How does a binder hold a surface where acidic and basic side chains sit close together, with greasy patches and exposed backbone between them? It has to cover the nonpolar parts without stranding a charge or a hydrogen-bonding group. That is the problem a nanobody faces on an antibiotic biosynthesis monooxygenase from Actinomycetes, shown here as what may be a single domain. Nothing here is measured: every structure and every verdict on binding comes from computation.

The target is: MHDGSVAIIITQRLNGHDLTGYERMNRRMVELVERQPGYLGRTSGVRADGSELVVIYFADEESLLAWKNLPEHLVAQRLGQERWYAEYEVRIAHVARSYAFTSPDGERSSRKEGSHG

The starting nanobody is: QVQLVESGGGVVQPGRSLRLSCAASGSTSSIFDMGWYRQAPGKQRELVASIAIRTGRTNYADSVKGRFTISRDNSKNTMYLQMNSLKPEDTAVYYCYALAYDRYGGSGPIITVYWGQGTQVTVSS

Predicted starting complex, target first:
Amino acid sequence: MHDGSVAIIITQRLNGHDLTGYERMNRRMVELVERQPGYLGRTSGVRADGSELVVIYFADEESLLAWKNLPEHLVAQRLGQERWYAEYEVRIAHVARSYAFTSPDGERSSRKEGSHG
Amino acid sequence: QVQLVESGGGVVQPGRSLRLSCAASGSTSSIFDMGWYRQAPGKQRELVASIAIRTGRTNYADSVKGRFTISRDNSKNTMYLQMNSLKPEDTAVYYCYALAYDRYGGSGPIITVYWGQGTQVTVSS
């Protein structure tokens, strides 16, 4: 998809405390990241053990660092460690190559393409 | 959308038992965790117990460990909290919650929290 892009790969598990605060802050962070310069997309899922896997793509390391150091995001990271996460792991990866396959879909030629990063 | 309805609250003497139920309805296939919070007068809501839907893994607050047991009936989308050896300190409104993985904004799904209306538990001599 984007050779040379950078991915933040996060595995995280909530500890179950202050879920209302978590939900509010998490929604805010999703809104903020979508507006960051260099943001290319986000994908996520919940694994069988209840932990969340999140991948966020940025155009380059400079864009990723700007997001990581955004004051409001720094507050969210600190609150996560103090209040919400039982554990998490972060990996930073460079996308060396990407390719995609979409099966033939002649019935939906009017399909909207807003979800590709 | 997920709707949660609690039942089973009441007034009991110390040392007695109560069993709370939480029935989930609506778009329940996205729920991956359920549990109970409680809120005593003048205090913040606090986690009491939780259960992971796929694995059955449970978690308990230290104050209730050994006295309360959370369980789930997968066939009925119903979660239970068996509360034994109740103490005056357990007096609170008990809220069922569910964590679901729902769409939010353009980025795809995120964790959403659904709450029940609450059921009062009063433990008094």

Numbering runs sequentially along each chain, with no antibody scheme, and every swap is in the binder. At the start, the binder's CDR3 loop spans the target's helical residues from Leu19 to Glu34 and a strand carrying Arg42 to Val46. CDR1 and CDR2 lie near the target's loop at Ala48, while framework Tyr37 and Leu47 meet its stretch from Gly16 to Leu19. The best design so far is the working design, and each new one is made from it and compared with it.

What happens when CDR3 takes S107E and I110H? The pair is predicted to be severely damaging. The binder's Ser107 hydrogen-bonds to the target's Glu34 and Tyr39, while Ile110 only grazes the helix around Arg27. A glutamate beside Glu34 could be repelled, but the variant has no reliable placement, and either swap may be responsible.

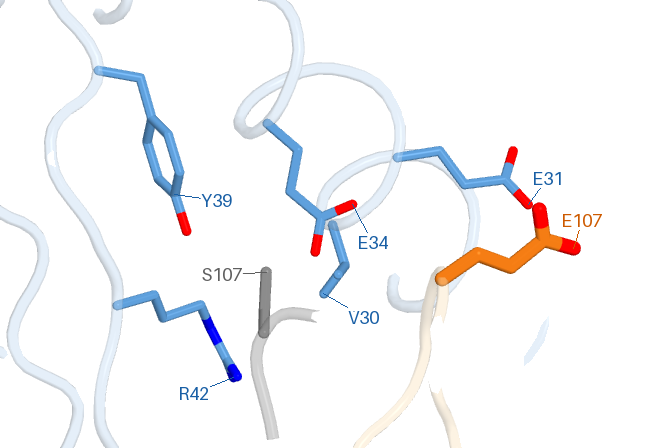
S107E, overlaid on the earlier pose near the target's Glu34, Tyr39 and Arg42, with the old side chain gray, the new one orange and target residues blue. The close-ups each come from a single predicted structure, whose polar contacts are dashed; the discussion ignores those that don't recur across predictions.

Can Y104R and I110E make use of the charges on that helix? Predicted affinity falls sharply. The binder's Tyr104 rests on the target's Arg27 and hydrogen-bonds to Glu31. On paper, the new arginine could pair with Glu31 and the new glutamate with Arg27, but each also has a like charge nearby. No convincing complex emerges to show what they do.

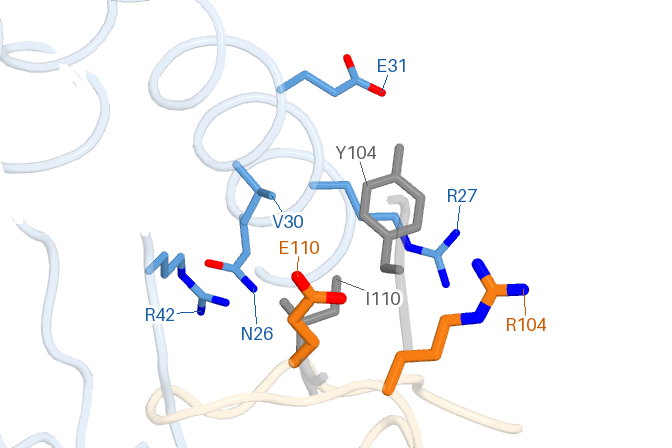
Y104R and I110E, overlaid on the earlier pose beside the target's Arg27, Val30 and Glu31.

What about F32M, T55R and T112S, one in each CDR? This design is expected to be a much weaker binder, and its position on the target is uncertain. Of the three original residues, only Phe32 makes firm contact, against the target's Val46 and Gly50. Trading its flat ring for a flexible chain is a plausible cost, though the threonine swaps cannot be cleared.

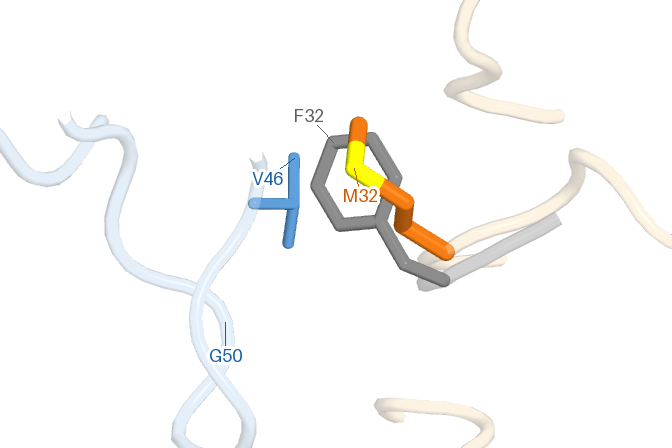
F32M beside the target's Val46 and Gly50.

How does the binder respond to R54P with I110R? The result is a large predicted loss. Arg54 in CDR2 lies against the target's Ala48, and proline would restrict the backbone there. Arginine at 110 would bring positive charge toward the target's Arg27 and Arg42. Both explanations are guesses, since the model finds no settled arrangement.

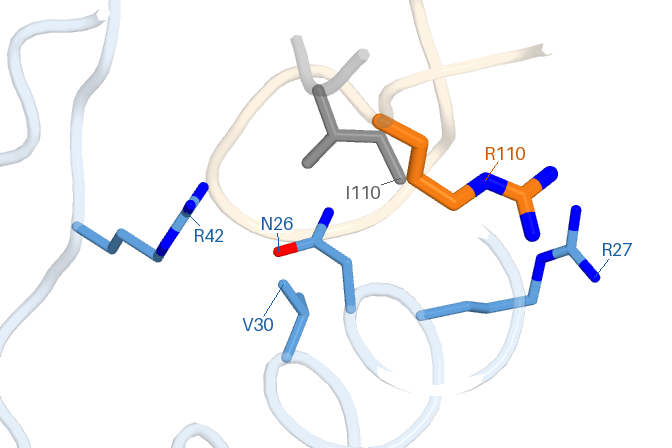
I110R among the target's Asn26, Arg27, Val30 and Arg42.

Is there room for R57W, G108W and V113I? Together they are predicted to be highly damaging. Removing the binder's Arg57 should ease a like-charge encounter with the target's Arg13. However, tryptophan at 108 adds great bulk near the target's Arg42, and isoleucine enlarges a residue already fitted against its Leu19 and Glu23. Crowding is possible, but there is no trustworthy structure to check.

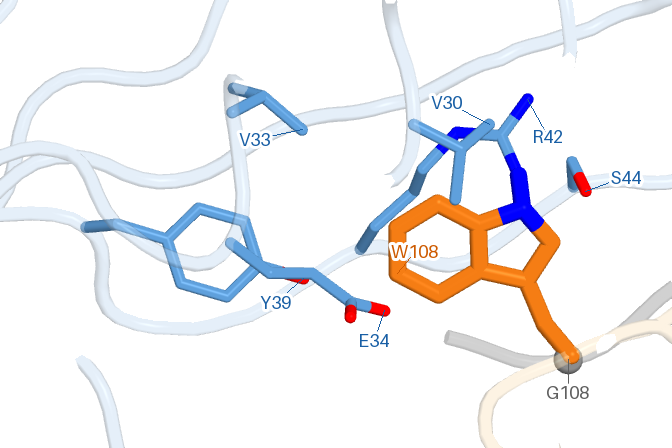
G108W near the target's Val30, Glu34, Tyr39 and Arg42.

What follows from R54G and D102E? Predicted affinity rises, and this becomes the working design. Glycine gives up most of the binder's contact with the target's Ala48, but neighboring Thr55 now settles against Ala48 and Asp49. Position 102 has no steady contact in either form, and Ile111 loses its packing on the target's Glu52. A more pliable CDR2 may explain the gain, although the two swaps are not separated.

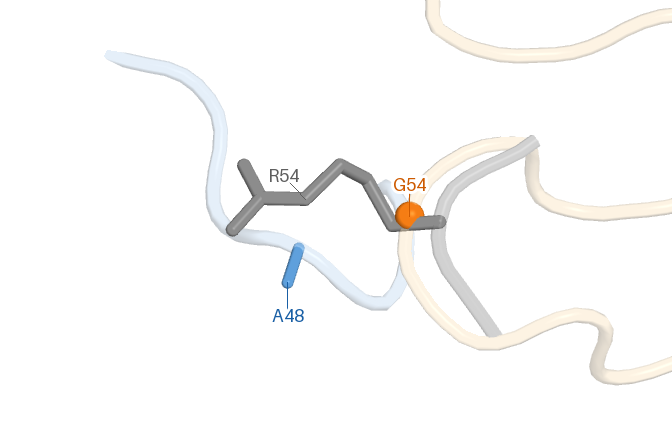
R54G next to the target's Ala48.

How do Y104G and I111Q fare? The design is predicted to bind far more weakly and cannot be placed with confidence. Glycine removes the ring that lies on the target's Arg27 and Glu31, while glutamine puts a polar amide where the binder's Ile111 meets the target's Tyr22. Giving up two nonpolar surfaces at once may be too much.

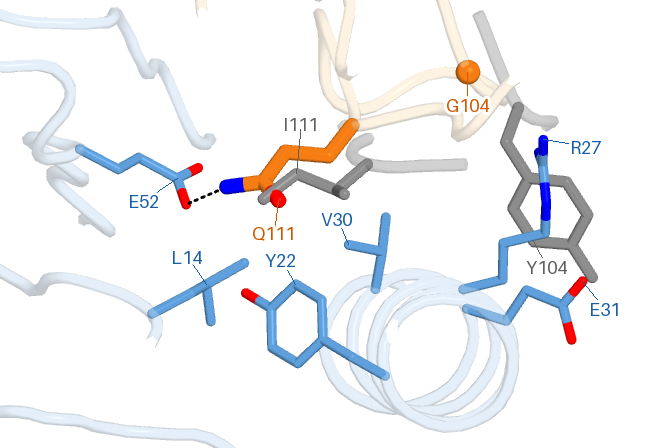
Y104G and I111Q with the target's Tyr22, Arg27, Glu31 and Glu52.

And if the swaps are G106K and I111W? A steep predicted loss follows, with no dependable binding geometry. The binder's Gly106 only skims the target's Glu34, so lysine might have found a partner there. Tryptophan may be too large for the space Ile111 fills beside the target's Tyr22, or the loop may resist lysine.

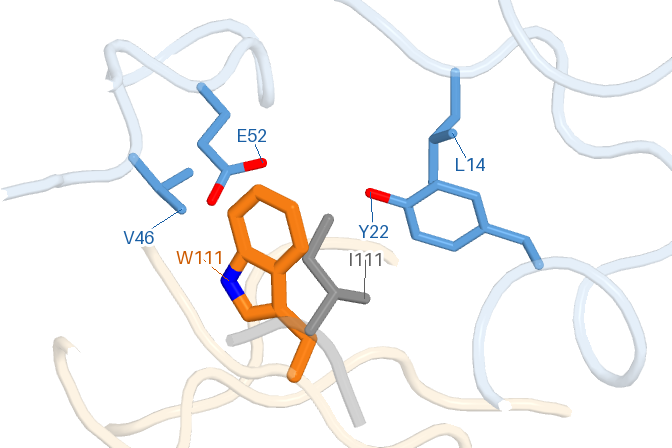
I111W, overlaid on the earlier pose among the target's Leu14, Tyr22, Val46 and Glu52.

What does the combination of Y104S and I110Y do? It is predicted to be tolerated, with essentially no change, and the working design stays. Serine loses the hydrogen bond to the target's Glu31 and hardly reaches Arg27. Tyr110 covers Arg27, as isoleucine does in the working design, and extends to Val30. The new ring may compensate for the old one, even though the binder's Ser107 loses some of its hold on the target's Glu34 and Tyr39.

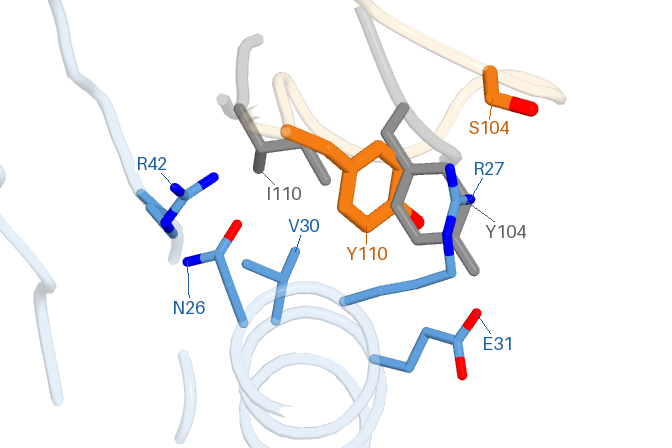
Y104S and I110Y beside the target's Arg27, Val30 and Glu31.

Where do S107V and P109H lead? Predicted affinity falls. Valine packs against the target's Val30, Glu34 and Arg42 and makes a backbone hydrogen bond to Arg42, but serine's bonds to Glu34 and Tyr39 disappear. His109 keeps the backbone bond to the target's Ser44 and adds one to Arg42. The binder's Ile111 also leaves the target's Tyr22, which suggests that the loop shifts to accommodate the pair.

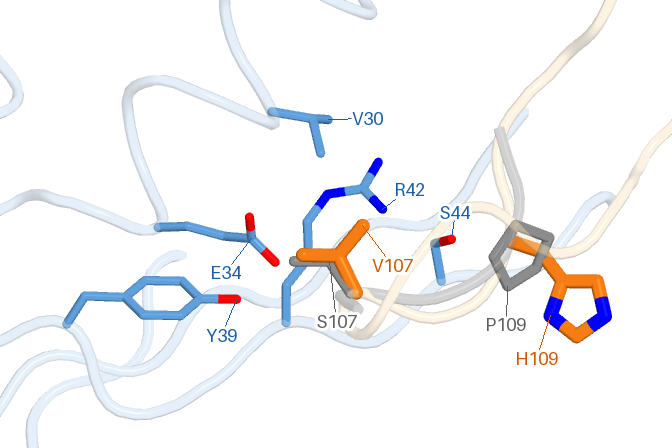
S107V and P109H with the target's Val30, Glu34, Arg42 and Ser44.

What is the effect of A52T with Y101M? This is expected to be a far weaker binder. Methionine still lies on the target's Gly45, Val46 and Glu52 but cannot make tyrosine's hydrogen bonds to Ser44 and Glu52. The binder's Thr52 merely brushes the target's loop at Asp49. Elsewhere, its Phe32, Tyr104 and Ser107 lose contacts with the target's Gly50, Glu31 and Tyr39, respectively, so the cost may lie in this wider loosening.

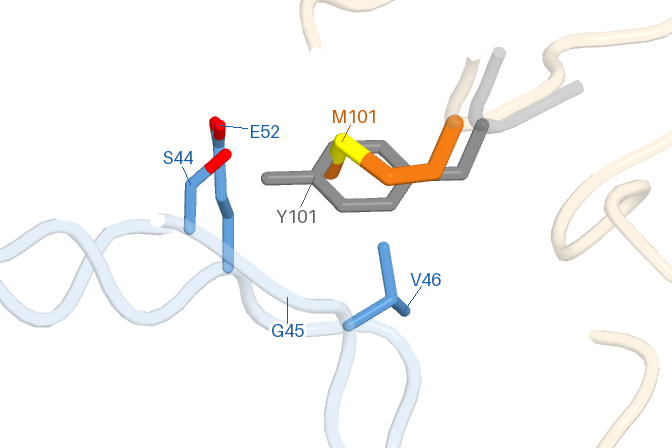
Y101M against the target's Ser44, Gly45, Val46 and Glu52.

How do I110L and T112A compare with the working design? They bring a predicted loss. Leucine keeps the contact with the target's Arg27 and reaches Val30, and position 112 remains marginal. Meanwhile the binder's Ser107 loosens from the target's Glu34, and framework Leu47 leaves the target's His17. A local gain in packing apparently fails to cover these losses.

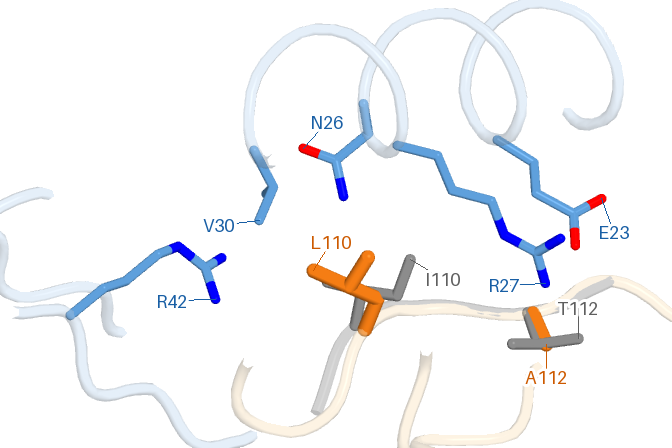
I110L and T112A near the target's Glu23, Arg27 and Val30.

What comes of Y101L, G106N and S107A together? The trio is predicted to be advantageous and becomes the working design. Leucine packs on the target's Gly45 and Val46 without tyrosine's hydrogen bonds, so those bonds are dispensable in this setting. Ala107 fits against the target's Val30 and Glu34, with backbone bonds to Glu34 and Arg42. Asn106 only grazes Glu34, and the binder's Ile111 regains the target's Glu52. The loop may simply sit better, though no single swap can claim the credit.

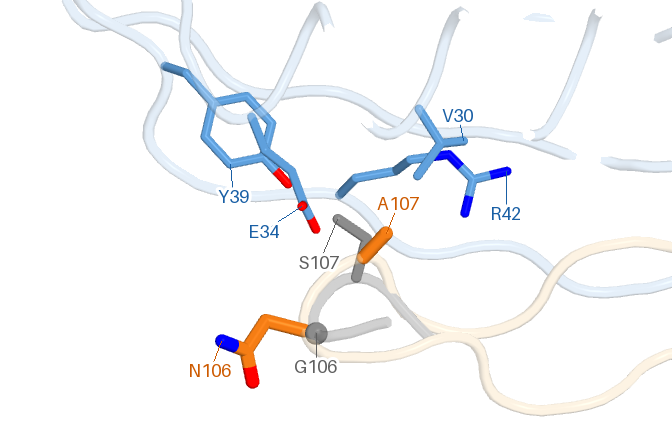
G106N and S107A near the target's Val30, Glu34, Tyr39 and Arg42.

Do N106K and I110E suit this revised loop? The design is predicted to bind much more weakly, and no credible complex forms in the model. Lysine could in principle approach the target's Glu34, while glutamate replaces the isoleucine lying on its Arg27. Each swap has already appeared in another large predicted loss, which suggests that a nearby opposite charge is not enough.

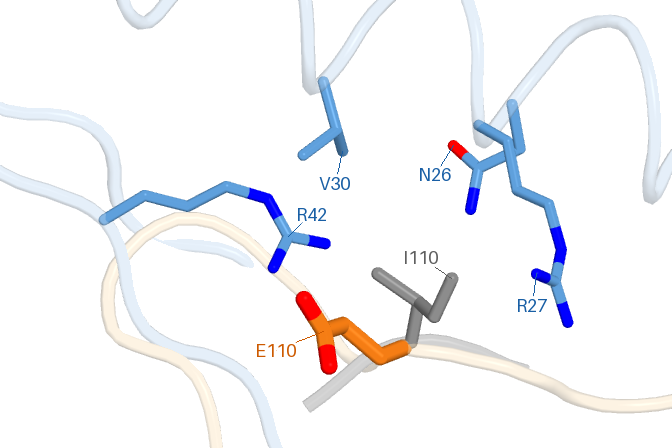
I110E, overlaid on the earlier pose beside the target's Arg27, Val30 and Arg42.

What if A52T is paired with P109R? The outcome is a predicted gain, and both swaps enter the working design. The binder's Thr52 now packs on the target's Asp49, which alanine scarcely reached. Arg109 keeps proline's backbone hydrogen bonds to the target's Arg42 and Ser44, and the contacts reveal no benefit from its side chain. A52T also accompanied Y101M, so that earlier loss probably reflects the methionine or the combination.

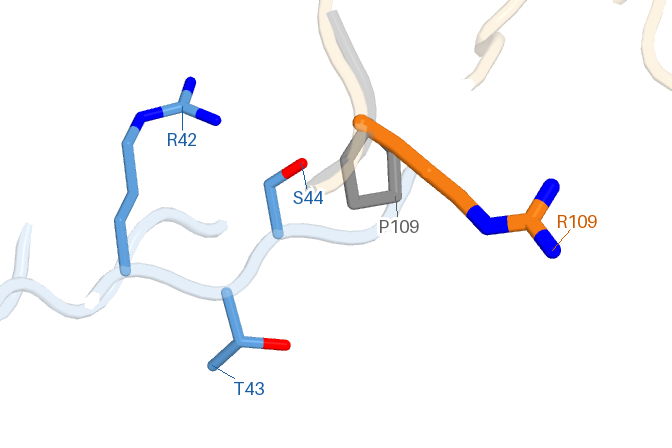
P109R alongside the target's Arg42, Thr43 and Ser44.

How does the interface take N106D and V113A? Predicted affinity drops. Alanine keeps the backbone bond to the target's Glu23 but loses valine's packing on Leu19 and Glu23, and the binder's Ile111 slips off the target's Tyr22. Lost nonpolar contact is a likely cause, although Asp106 also puts a negative charge near the target's Glu34.

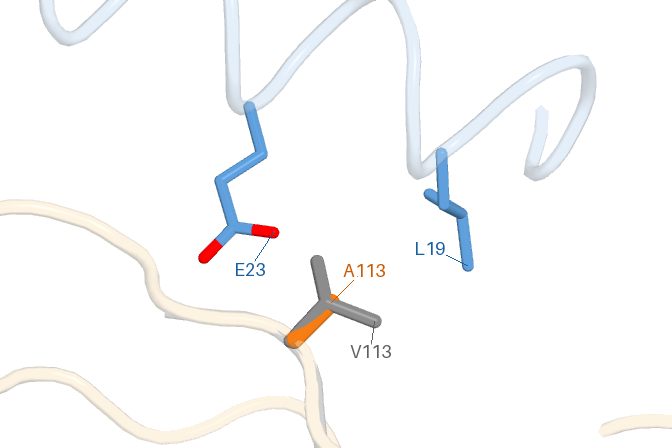
V113A next to the target's Leu19 and Glu23.

What do T55Y and G108P bring? They are predicted to be very damaging, despite making new contacts. Tyr55 packs on the target's Ala48 and Asp49 and forms a backbone bond to Ala48, while Pro108 meets its Val30, Glu34 and Arg42. But the binder's Tyr104 lets go of the target's Glu31, and Ala107 leaves Val30. Proline may be bending CDR3 out of its fit, though the tyrosine could contribute.

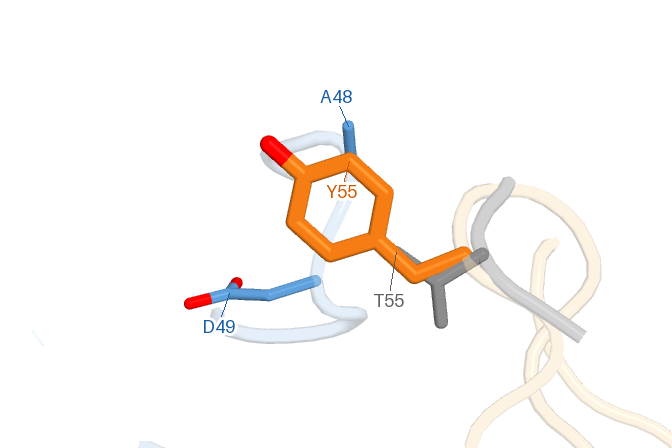
T55Y beside the target's Ala48 and Asp49.

What happens with T52S and Y104N? The design is expected to be a much weaker binder. Ser52 lacks threonine's methyl group and no longer packs on the target's Asp49. Asn104 hydrogen-bonds to the target's Arg27 but gives up the ring's packing and the bond to Glu31. Unlike the design with Y104S, this one has no tyrosine at 110 to make up the difference, which may explain the contrast.

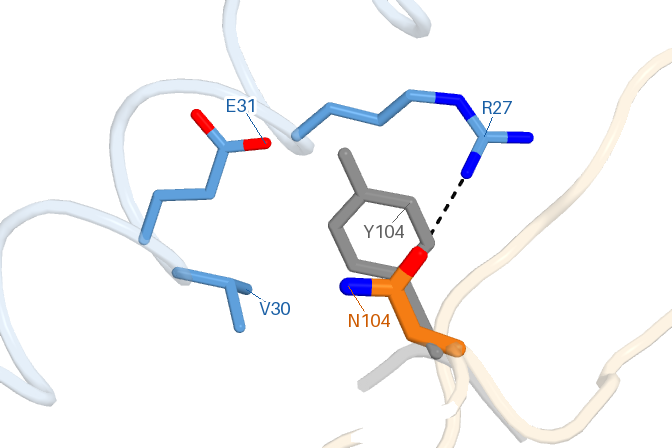
Y104N with the target's Arg27, Val30 and Glu31.

The best design overall is therefore the one completed by A52T and P109R, which also carries R54G, D102E, Y101L, G106N and S107A. It is predicted to bind far more tightly than the starting nanobody, with a confidently modelled interface.

Its sequence is: QVQLVESGGGVVQPGRSLRLSCAASGSTSSIFDMGWYRQAPGKQRELVASITIGTGRTNYADSVKGRFTISRDNSKNTMYLQMNSLKPEDTAVYYCYALALERYGNAGRIITVYWGQGTQVTVSS

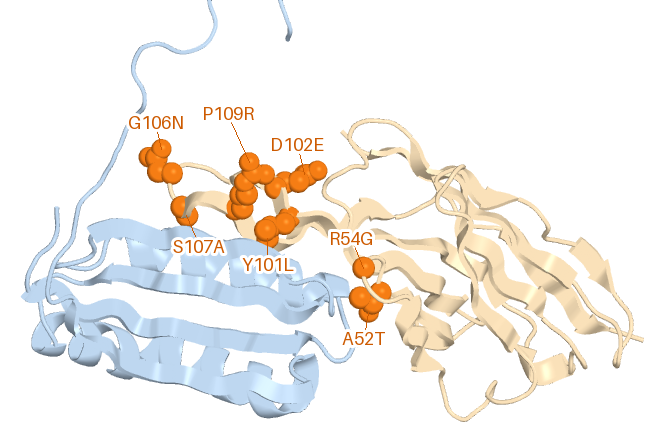
The final complex, with the target pale blue, the binder pale orange and the side chains that differ from the start as orange spheres.

So what does this target want from a binder? The predictions favor a CDR3 that lays nonpolar side chains across the site and hydrogen-bonds largely through its backbone. In the binder, that means leucine at 101 on the target's Gly45 and Val46, isoleucine at 111 against Tyr22 and Glu52, and valine at 113 on Leu19 and Glu23. The target's Arg27 is best covered by uncharged, bulky residues: Tyr104 with Ile110, or a tyrosine at 110 when 104 is serine. A small alanine at 107 fits by the target's Val30 and Glu34, and the backbones of 107 and 109 together engage its Glu34, Arg42 and Ser44.

Around this core, the favored design keeps Phe32 on the target's Val46 and Gly50, threonines at 52 and 55 on its Asp49, and glycine at 54. The binder's Tyr37, Leu47, Tyr97 and Leu99 hold the target's Gly16 to Leu19 region, though no swap tests them.

The predictions argue against charge at 110, glutamate at 107, lysine at 106, methionine at 101, replacing Gly108 or Ile111, and shrinking Val113. Because every swap comes with others, these cautions rest on combinations. Across them, the predictions favor preserving the fit of the whole loop over adding a contact at one position.